# Editing a minibinder against a coral unc-13-like protein

The target was unc-13-like protein C from the coral Acropora, possibly a single domain of it. The site was a lysine- and arginine-rich surface made of helices, loops and a strand, and the binder was a 64-residue, three-helix miniprotein. Every structure and binding outcome described here was computed, not measured.

Target sequence: MASSKNAKLETEIDALKVRFLEEQEKVIALENYSRRENLRFMNVPEQEGENCANFIYDIIENELNIDVENLQFHAIHRVGKRRSSDETSKAYPRPIIARFLCREDRDSVLKAKGRLRNSSQHKNVYITQDYAKAIQMVRKVLIKAMFLARKKGMKAKVVDRNLVVNNNVYNVGNIPDNLKESSTLNSNSS

Starting binder: MDKRERADFIVAQFVDKVLNNGSIKKNPKAMEKIIKELRKELKEAGLSDEEIEELVEDFREFVQ

Backbone model:
């Protein structure tokens, strides 16, 4: 009688855990989908009175060689809390997020991002995707496993939230133990 | 094949260099100097610019 009641409660708890995880995944997917129109412009020096929009248009036109006549954005702004001028001299500049109106324009800029390395004025500026934070954290774990696999002579890459090693596909929850054996991966994952 | 294995070894050495000296990743100028050196070694190993930028992107994402 008491054992049967406990089994029912454990089943209900397990069902709630599954439902909670499903809702978490929906939230992460929605957040990441909303960020698919964004790009992050990194290492752009912060200046008082700066016009981020003018900088973004200048980079895209003059460094990436993309026609900006019909290029439009929903928003362009720095991310995060503004720091004092003394702190900005030694810290990384806050990224500029540009939310493109048209996804195809965003993809064209992302595809052309490598052209920045040849810039005379903006050689340290780089462009990245705007992943949701939970996805960034997952990707970092997968990329570490990818480097460990490559050290062992395996073919490995990370695609979105998946690790591909020698044609086997893993996620953060099932990475093989031998790809977690370094001292930096020796912490318990739970 | 030998080219890719050499490239992976080079990247691993640079990852270790940055992780063993935490001050590098906190200093934007030091990080970009490291990445310039990484690109140079990958180019000397025979990688194309596209291959190099893919590895640099992975490197940045992991160490920063």
């Amino acid at each position: 009688m008491a054992s049967s009641k406990n089994a029912k409660l454990e089943t209900e708890i397990d069902a709630l855990k599954v439902r909670f995880l499903e809702e978490q995944e929906k939230v992460i997917a929605l957040e990441n989908y909303s960020r698919r129109e964004n790009l992050r412009f990194m290492n752009v020096p912060e200046q008082e009175g700066e016009n981020c929009a003018n900088f973004i248009y200048d980079i895209i036109e003059n460094e990436l060689n993309i026609d900006v006549e019909n290029l439009q954005f929903h928003a362009i702004h720095r991310v995060g809390k503004r720091r004092s001028s003394d702190e900005t001299s030694k810290a990384y500049p806050r990224p500029i997020i540009a939310r493109f109106l048209c996804r195809e324009d965003r993809d064209s800029v992302l595809k052309a991002k490598g052209r920045l390395r040849n810039s005379s004025q903006h050689k340290n500026v780089y462009i990245t995707q705007d992943y949701a934070k939970a996805i960034q954290m997952v990707r970092k774990v997968l990329i570490k496993a990818m480097f460990l696999a490559r050290k062992k002579g395996m073919k490995a890459k990370v695609v979105d939230r998946n690790l591909v090693v020698n044609n086997n596909v893993y996620n953060v929850g099932n990475i093989p133990d031998n790809l977690k054996e370094s001292s930096t991966l020796n912490s318990n994952s739970s | 094949m030998d080219k890719r294995e050499r490239a992976d070894f080079i990247v691993a050495q640079f990852v270790d260099k940055v992780l063993n000296n935490g001050s590098i990743k906190k200093n934007p100028k030091a990080m970009e100097k490291i990445i310039k050196e990484l690109r140079k070694e990958l180019k000397e190993a025979g990688l194309s610019d596209e291959e190099i930028e893919e590895l640099v992107e992975d490197f940045r994402e992991f160490v920063q």

Each round edited the parent sequence, the best binder up to that point.

## Round 1: K25M/R60L/Q64M

Binder K25 made a backbone hydrogen bond to target Y92, R60 lay against target Y126, and Q64 hydrogen-bonded to both tyrosines. Following K25M/R60L/Q64M, the binder was predicted to bind about as strongly as before, and the parent stayed.

M25 kept the backbone bond, L60 still met Y126, and binder M64 and M31 rested on Y92. Nonpolar contact may have offset the lost hydrogen bonds.

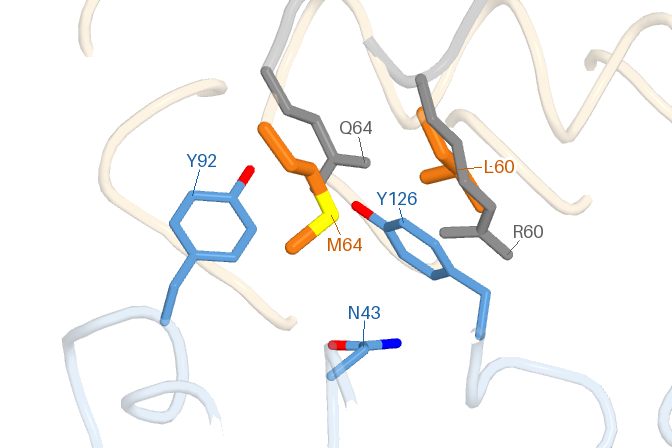
Q64M and R60L near target N43, Y92 and Y126, with old side chains gray, new ones orange and target residues blue. Dashes in these pictures mark polar contacts in a single prediction; the text counts only contacts that most of the models share.

## Round 2: D16R/D49A

Binder D16 formed a salt bridge with target K151, and D49 formed one with target R117. Next to the parent sequence, the variant was predicted to bind much worse, and it was dropped.

It could not be placed reliably on the target. Removing two acids and adding an arginine probably suited this positive surface poorly.

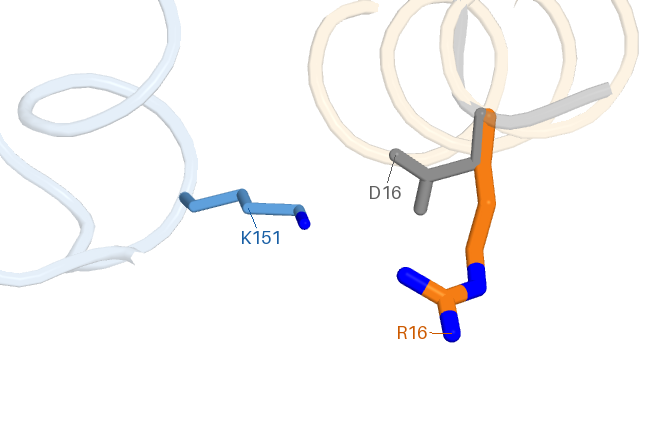
D16R beside target K151, with the variant laid onto the parent's pose.

## Round 3: D8N/P28V

Binder D8 leaned on target R150, and P28, in helix 2, on target A91 and Y92. The predicted effect of D8N/P28V was a large improvement in binding, and the variant became the parent.

N8 stayed on R150. V28 touched target K90 and Y92 and made a backbone-to-backbone hydrogen bond with K90. Binder N27 also reached K90, and D58 reached target F147. Valine has the backbone NH that proline lacks, which may have helped, but neither edit was tested alone.

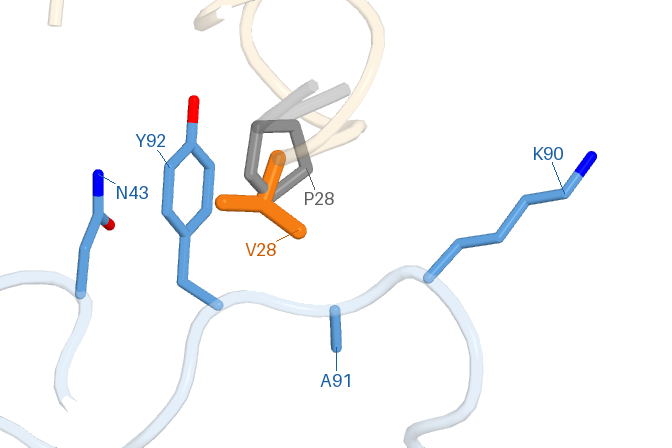
P28V among target N43, K90, A91 and Y92.

## Round 4: A12V/R60E

Binder A12 now touched target L185, and R60 lay on target Y126. With A12V/R60E, predicted binding was much weaker, so the parent stood.

V12 met target K151 instead, while E60 remained on Y126. Binder D16 regained its K151 salt bridge, but the N27 contact and V28 backbone bond with target K90 disappeared. The bulkier, branched valine may have shifted the binder, though E60 could also have been responsible.

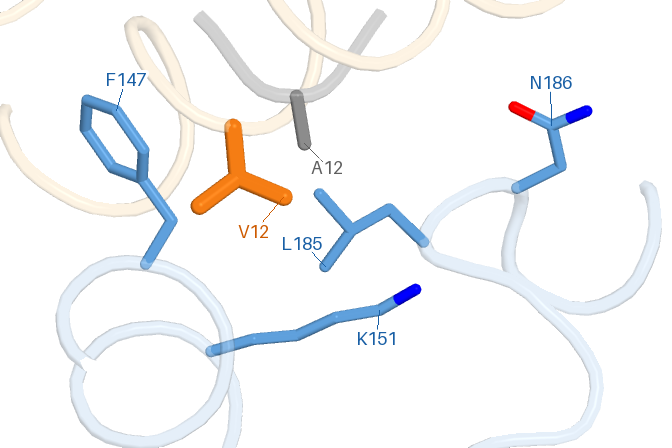
A12V with target F147, K151, L185 and N186.

## Round 5: D16W/K25Y

Binder D16 touched target T184 and N186 and hydrogen-bonded to the backbone of L185 and N186, while K25 bonded to target Y92 through the backbone. Compared with the parent, the variant was predicted to bind worse and was set aside.

Y25 kept its bond, but W16 only rested on N186. The K90 backbone bond and binder D49's salt bridge to target R117 were also lost. Tryptophan probably could not replace aspartate as a hydrogen-bond acceptor.

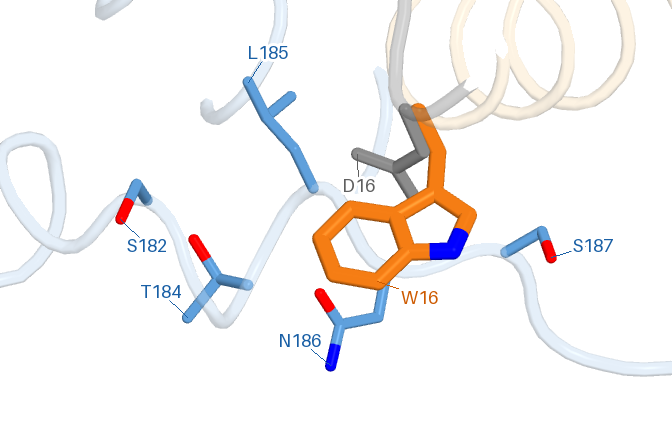
D16W near target T184, L185 and N186.

## Round 6: K25G/K26D/R60Y

Binder K25 had its backbone bond to target Y92, K26 grazed target K90 and Y92, and R60 met target Y126. These edits sharply reduced predicted binding and were not kept.

The model gave no dependable binding arrangement. Glycine may have loosened the loop, or tyrosine may have fitted poorly at 60, but the causes could not be separated.

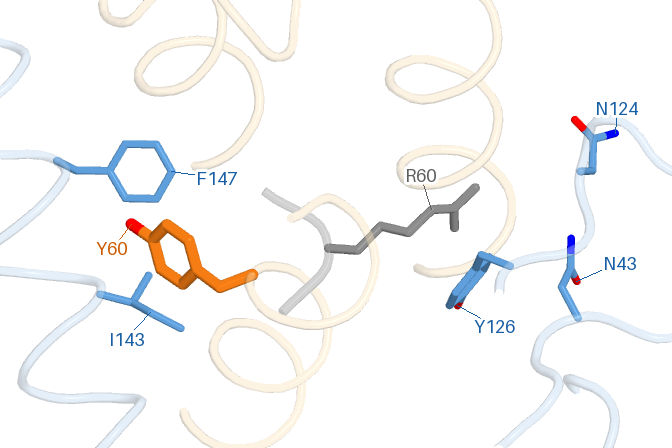
R60Y with target N43, N124, Y126, I143 and F147.

## Round 7: N8Y/Q64L

Binder N8 sat against target R150, and Q64 hydrogen-bonded to target Y92 and Y126. Following N8Y/Q64L, the binder was predicted to bind more strongly, and both edits were carried forward.

Y8 lay against R150, whereas L64 only brushed the tyrosines and target K140. Binder R4, V28 and E32 gained contacts with target K155, A91 and N124, respectively. An aromatic ring offers arginine a broad, favorable face, a plausible but unisolated source of the gain.

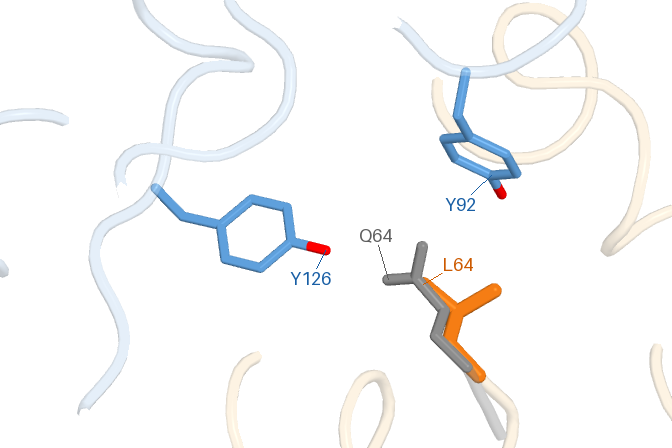
Q64L beside target Y92 and Y126.

## Round 8: E32R/F59A

Binder E32 hydrogen-bonded to target N124, and F59 had only glancing contact with target F147. Next to the parent sequence, the variant was predicted to bind far worse and was discarded.

R32 kept the N124 bond and A59 still grazed F147, so the contacts did not explain the drop. Added positive charge, or lost support within the binder from F59, might have been the cause.

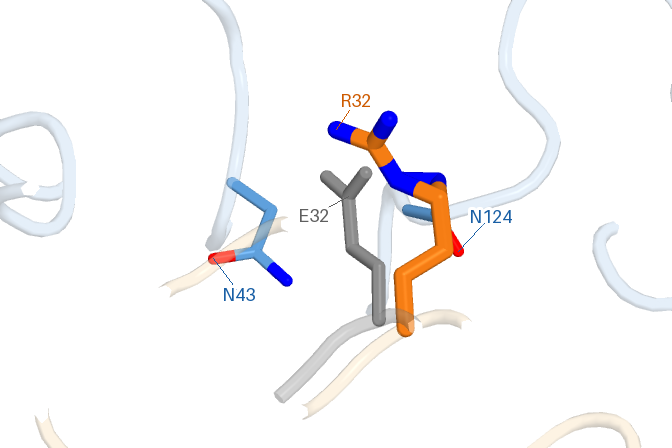
E32R near target N43 and N124.

## Round 9: L55Y/E61R

Binder L55 skimmed target R150, while E61 formed a salt bridge with target R139 and touched I143. The modelled effect was a large loss of binding, and the parent remained.

The binder adopted a different pose, in which neither new residue held a consistent target contact. Arginine at 61 would likely have repelled R139, although Y55 may have contributed.

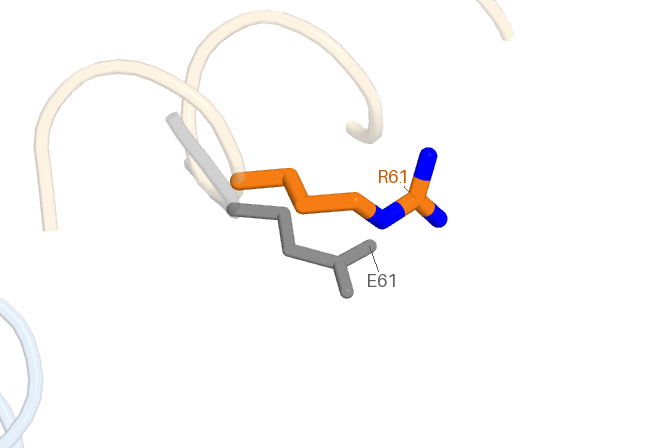
E61R, with the parent laid onto the variant's pose and no target residue close enough to draw.

## Round 10: E53Q/E61F

Binder E53 rested on target R117, and E61 paired with target R139 beside I143. After E53Q/E61F, binding was predicted to be much weaker, and the edits were dropped.

No trustworthy pose emerged. Both edits removed acids facing arginines. Together with round 9, this suggested that position 61 needed its negative charge, though it was never changed alone.

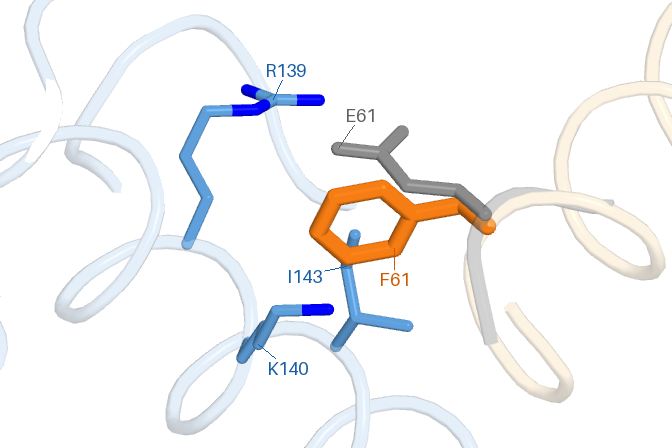
E61F near target R139, K140 and I143, with the variant laid onto the parent's pose.

## Round 11: V28Q/M31W/E32N

Binder V28 held the backbone bond to target K90 and touched A91 and Y92. M31 also lay on Y92, and E32 bonded to target N124. Against the parent, the variant was predicted to bind worse and was not adopted.

Q28 kept the K90 bond and touched target P93, Q28 and N32 both bonded to target N43, and W31 stayed on Y92. In helix 1, Y8 moved from target R150 to F147 and K151, and V15 left F147. That rearrangement may have outweighed the added hydrogen bonds.

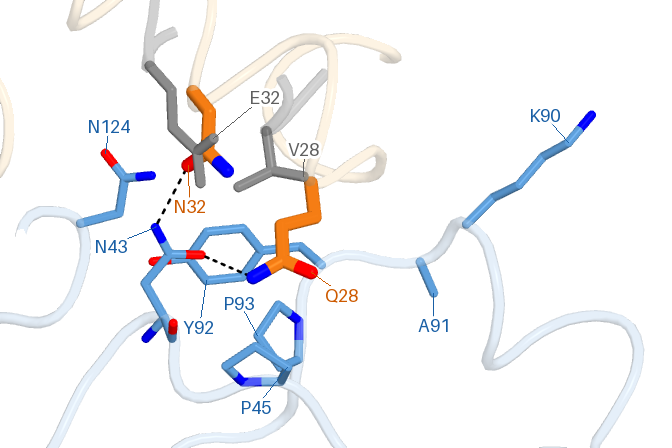
V28Q and E32N among target N43, K90, Y92, P93 and N124.

## Round 12: E5Q/V15M/N27D

Binder E5 lay at the fringe of target G153, V15 touched target F147, and N27 touched target K90. The three edits improved predicted binding, giving a new parent.

Q5 lay along target K151 and hydrogen-bonded to its backbone, while M15 and D27 kept their partners. Binder F9 and A12 gained contact with K151, and L55 with F147, although the R4 contact with target K155, K25's backbone bond and V28's packing against K90 lapsed. Closer seating on the target helix, and an acid beside K90, may each have helped.

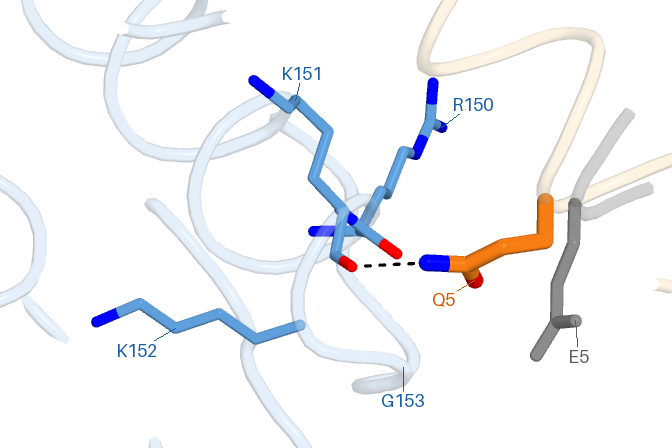
E5Q alongside target R150, K151, K152 and G153.

## Round 13: Q5R/K26H

Binder Q5 bonded to the target K151 backbone, and K26 lightly touched target K90 and A91. Following Q5R/K26H, predicted binding was about as strong as before, and the parent was retained.

R5 kept the bond and rested on target G153, while H26 remained peripheral. Glutamine and arginine can both donate a hydrogen bond to a backbone carbonyl, which probably made them interchangeable.

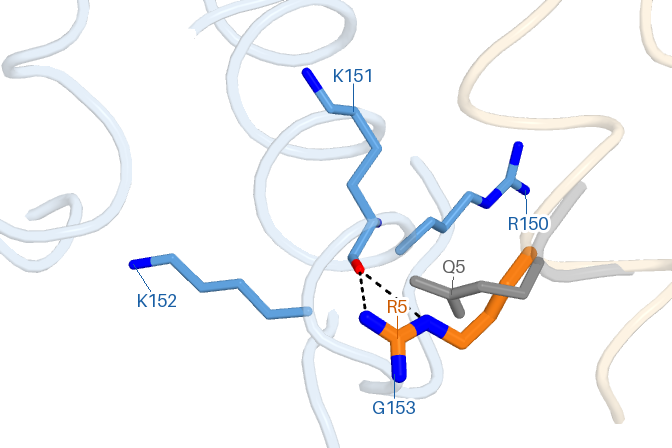
Q5R alongside target R150, K151, K152 and G153.

## Round 14: D2S/E32D

Binder D2 had no lasting target contact, and E32 now bonded to target N43 while touching N124. Next to the parent sequence, the variant was predicted to bind about equally well and did not replace it.

S2 stayed clear of the target, and D32 bonded to both asparagines. The shorter acid apparently did the same job.

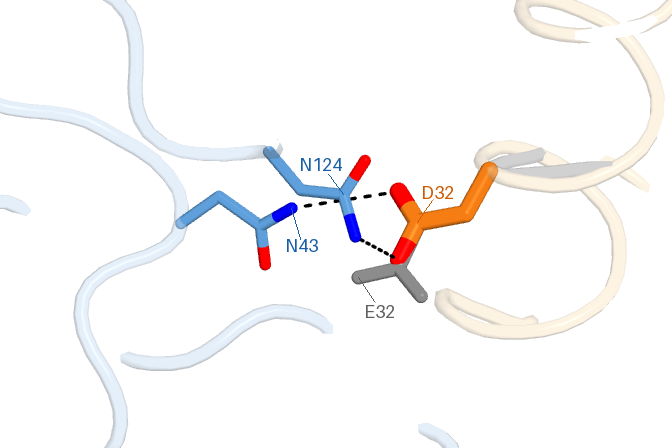
E32D near target N43 and N124.

## Round 15: R60H/F62D

Binder R60 lay on target Y126, and F62 nestled against target K140, I143 and K144. The edits greatly reduced predicted binding and were rejected.

The complex could not be modelled with confidence. Despite the nearby lysines, aspartate probably could not replace a ring covering I143 and their nonpolar stems. A contribution from H60 remained possible.

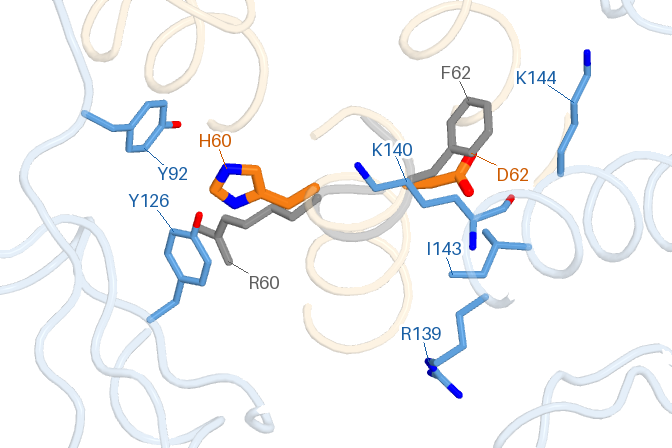
F62D and R60H near target Y126, K140, I143 and K144, with the variant laid onto the parent's pose.

## Round 16: V28P/D58E

Binder V28 bonded to the target K90 backbone and touched A91 and Y92. D58 formed a salt bridge with target R150 and touched M146 and F147. With V28P/D58E, predicted binding was essentially unchanged, and the parent stayed.

E58 kept all three partners. P28 touched K90, A91 and Y92 without the backbone bond, and binder K25 regained its bond to Y92. The K90 bond thus seemed dispensable here, cautioning against crediting it alone for round 3.

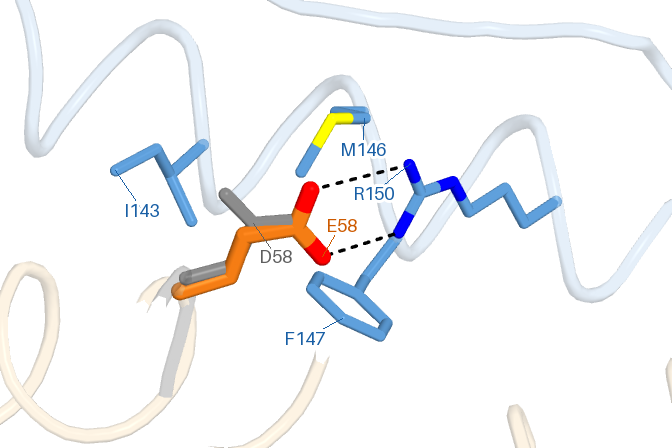
D58E with target I143, M146, F147 and R150.

## The final design

The best design came from round 12 and differed from the start by E5Q/D8Y/V15M/N27D/P28V/Q64L. It was predicted to bind far better than the start, with a confidently modelled interface.

Final binder: MDKRQRAYFIVAQFMDKVLNNGSIKKDVKAMEKIIKELRKELKEAGLSDEEIEELVEDFREFVL

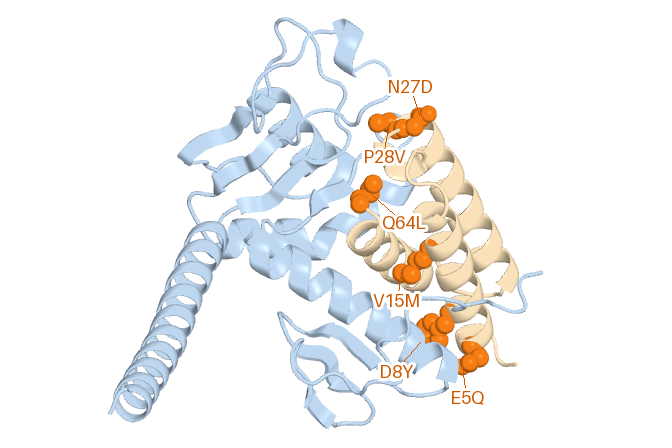
The final complex, with the target pale blue, the binder pale orange and side chains that differ from the start as orange spheres.

## What this target wants

The predictions favored nonpolar coverage of the target helix from R139 to K151: binder V11, M15 and L55 on F147, F62 on I143 and its neighboring lysines, Y8 on R150, and F9 and a small A12 on K151. A hydrogen-bond donor at binder position 5 suited the K151 backbone.

They also favored acids facing the target's basic residues: binder E61 at R139, aspartate or glutamate at 58 by R150, E57 at K113, D49 and E53 near R117, and D27 by K90. Binder D16 suited target N186, either acid at 32 suited target N43 and N124, and nonpolar residues at 28, 31 and 64 covered target Y92.

The predictions disfavored variants that replaced the acids at binder positions 16, 32 or 61 with arginine or neutral residues, enlarged A12, or removed F59 or F62. Position 60 tolerated leucine, whereas glutamate, tyrosine and histidine appeared only in much weaker variants. Because edits always came in groups, each of these preferences remained an inference.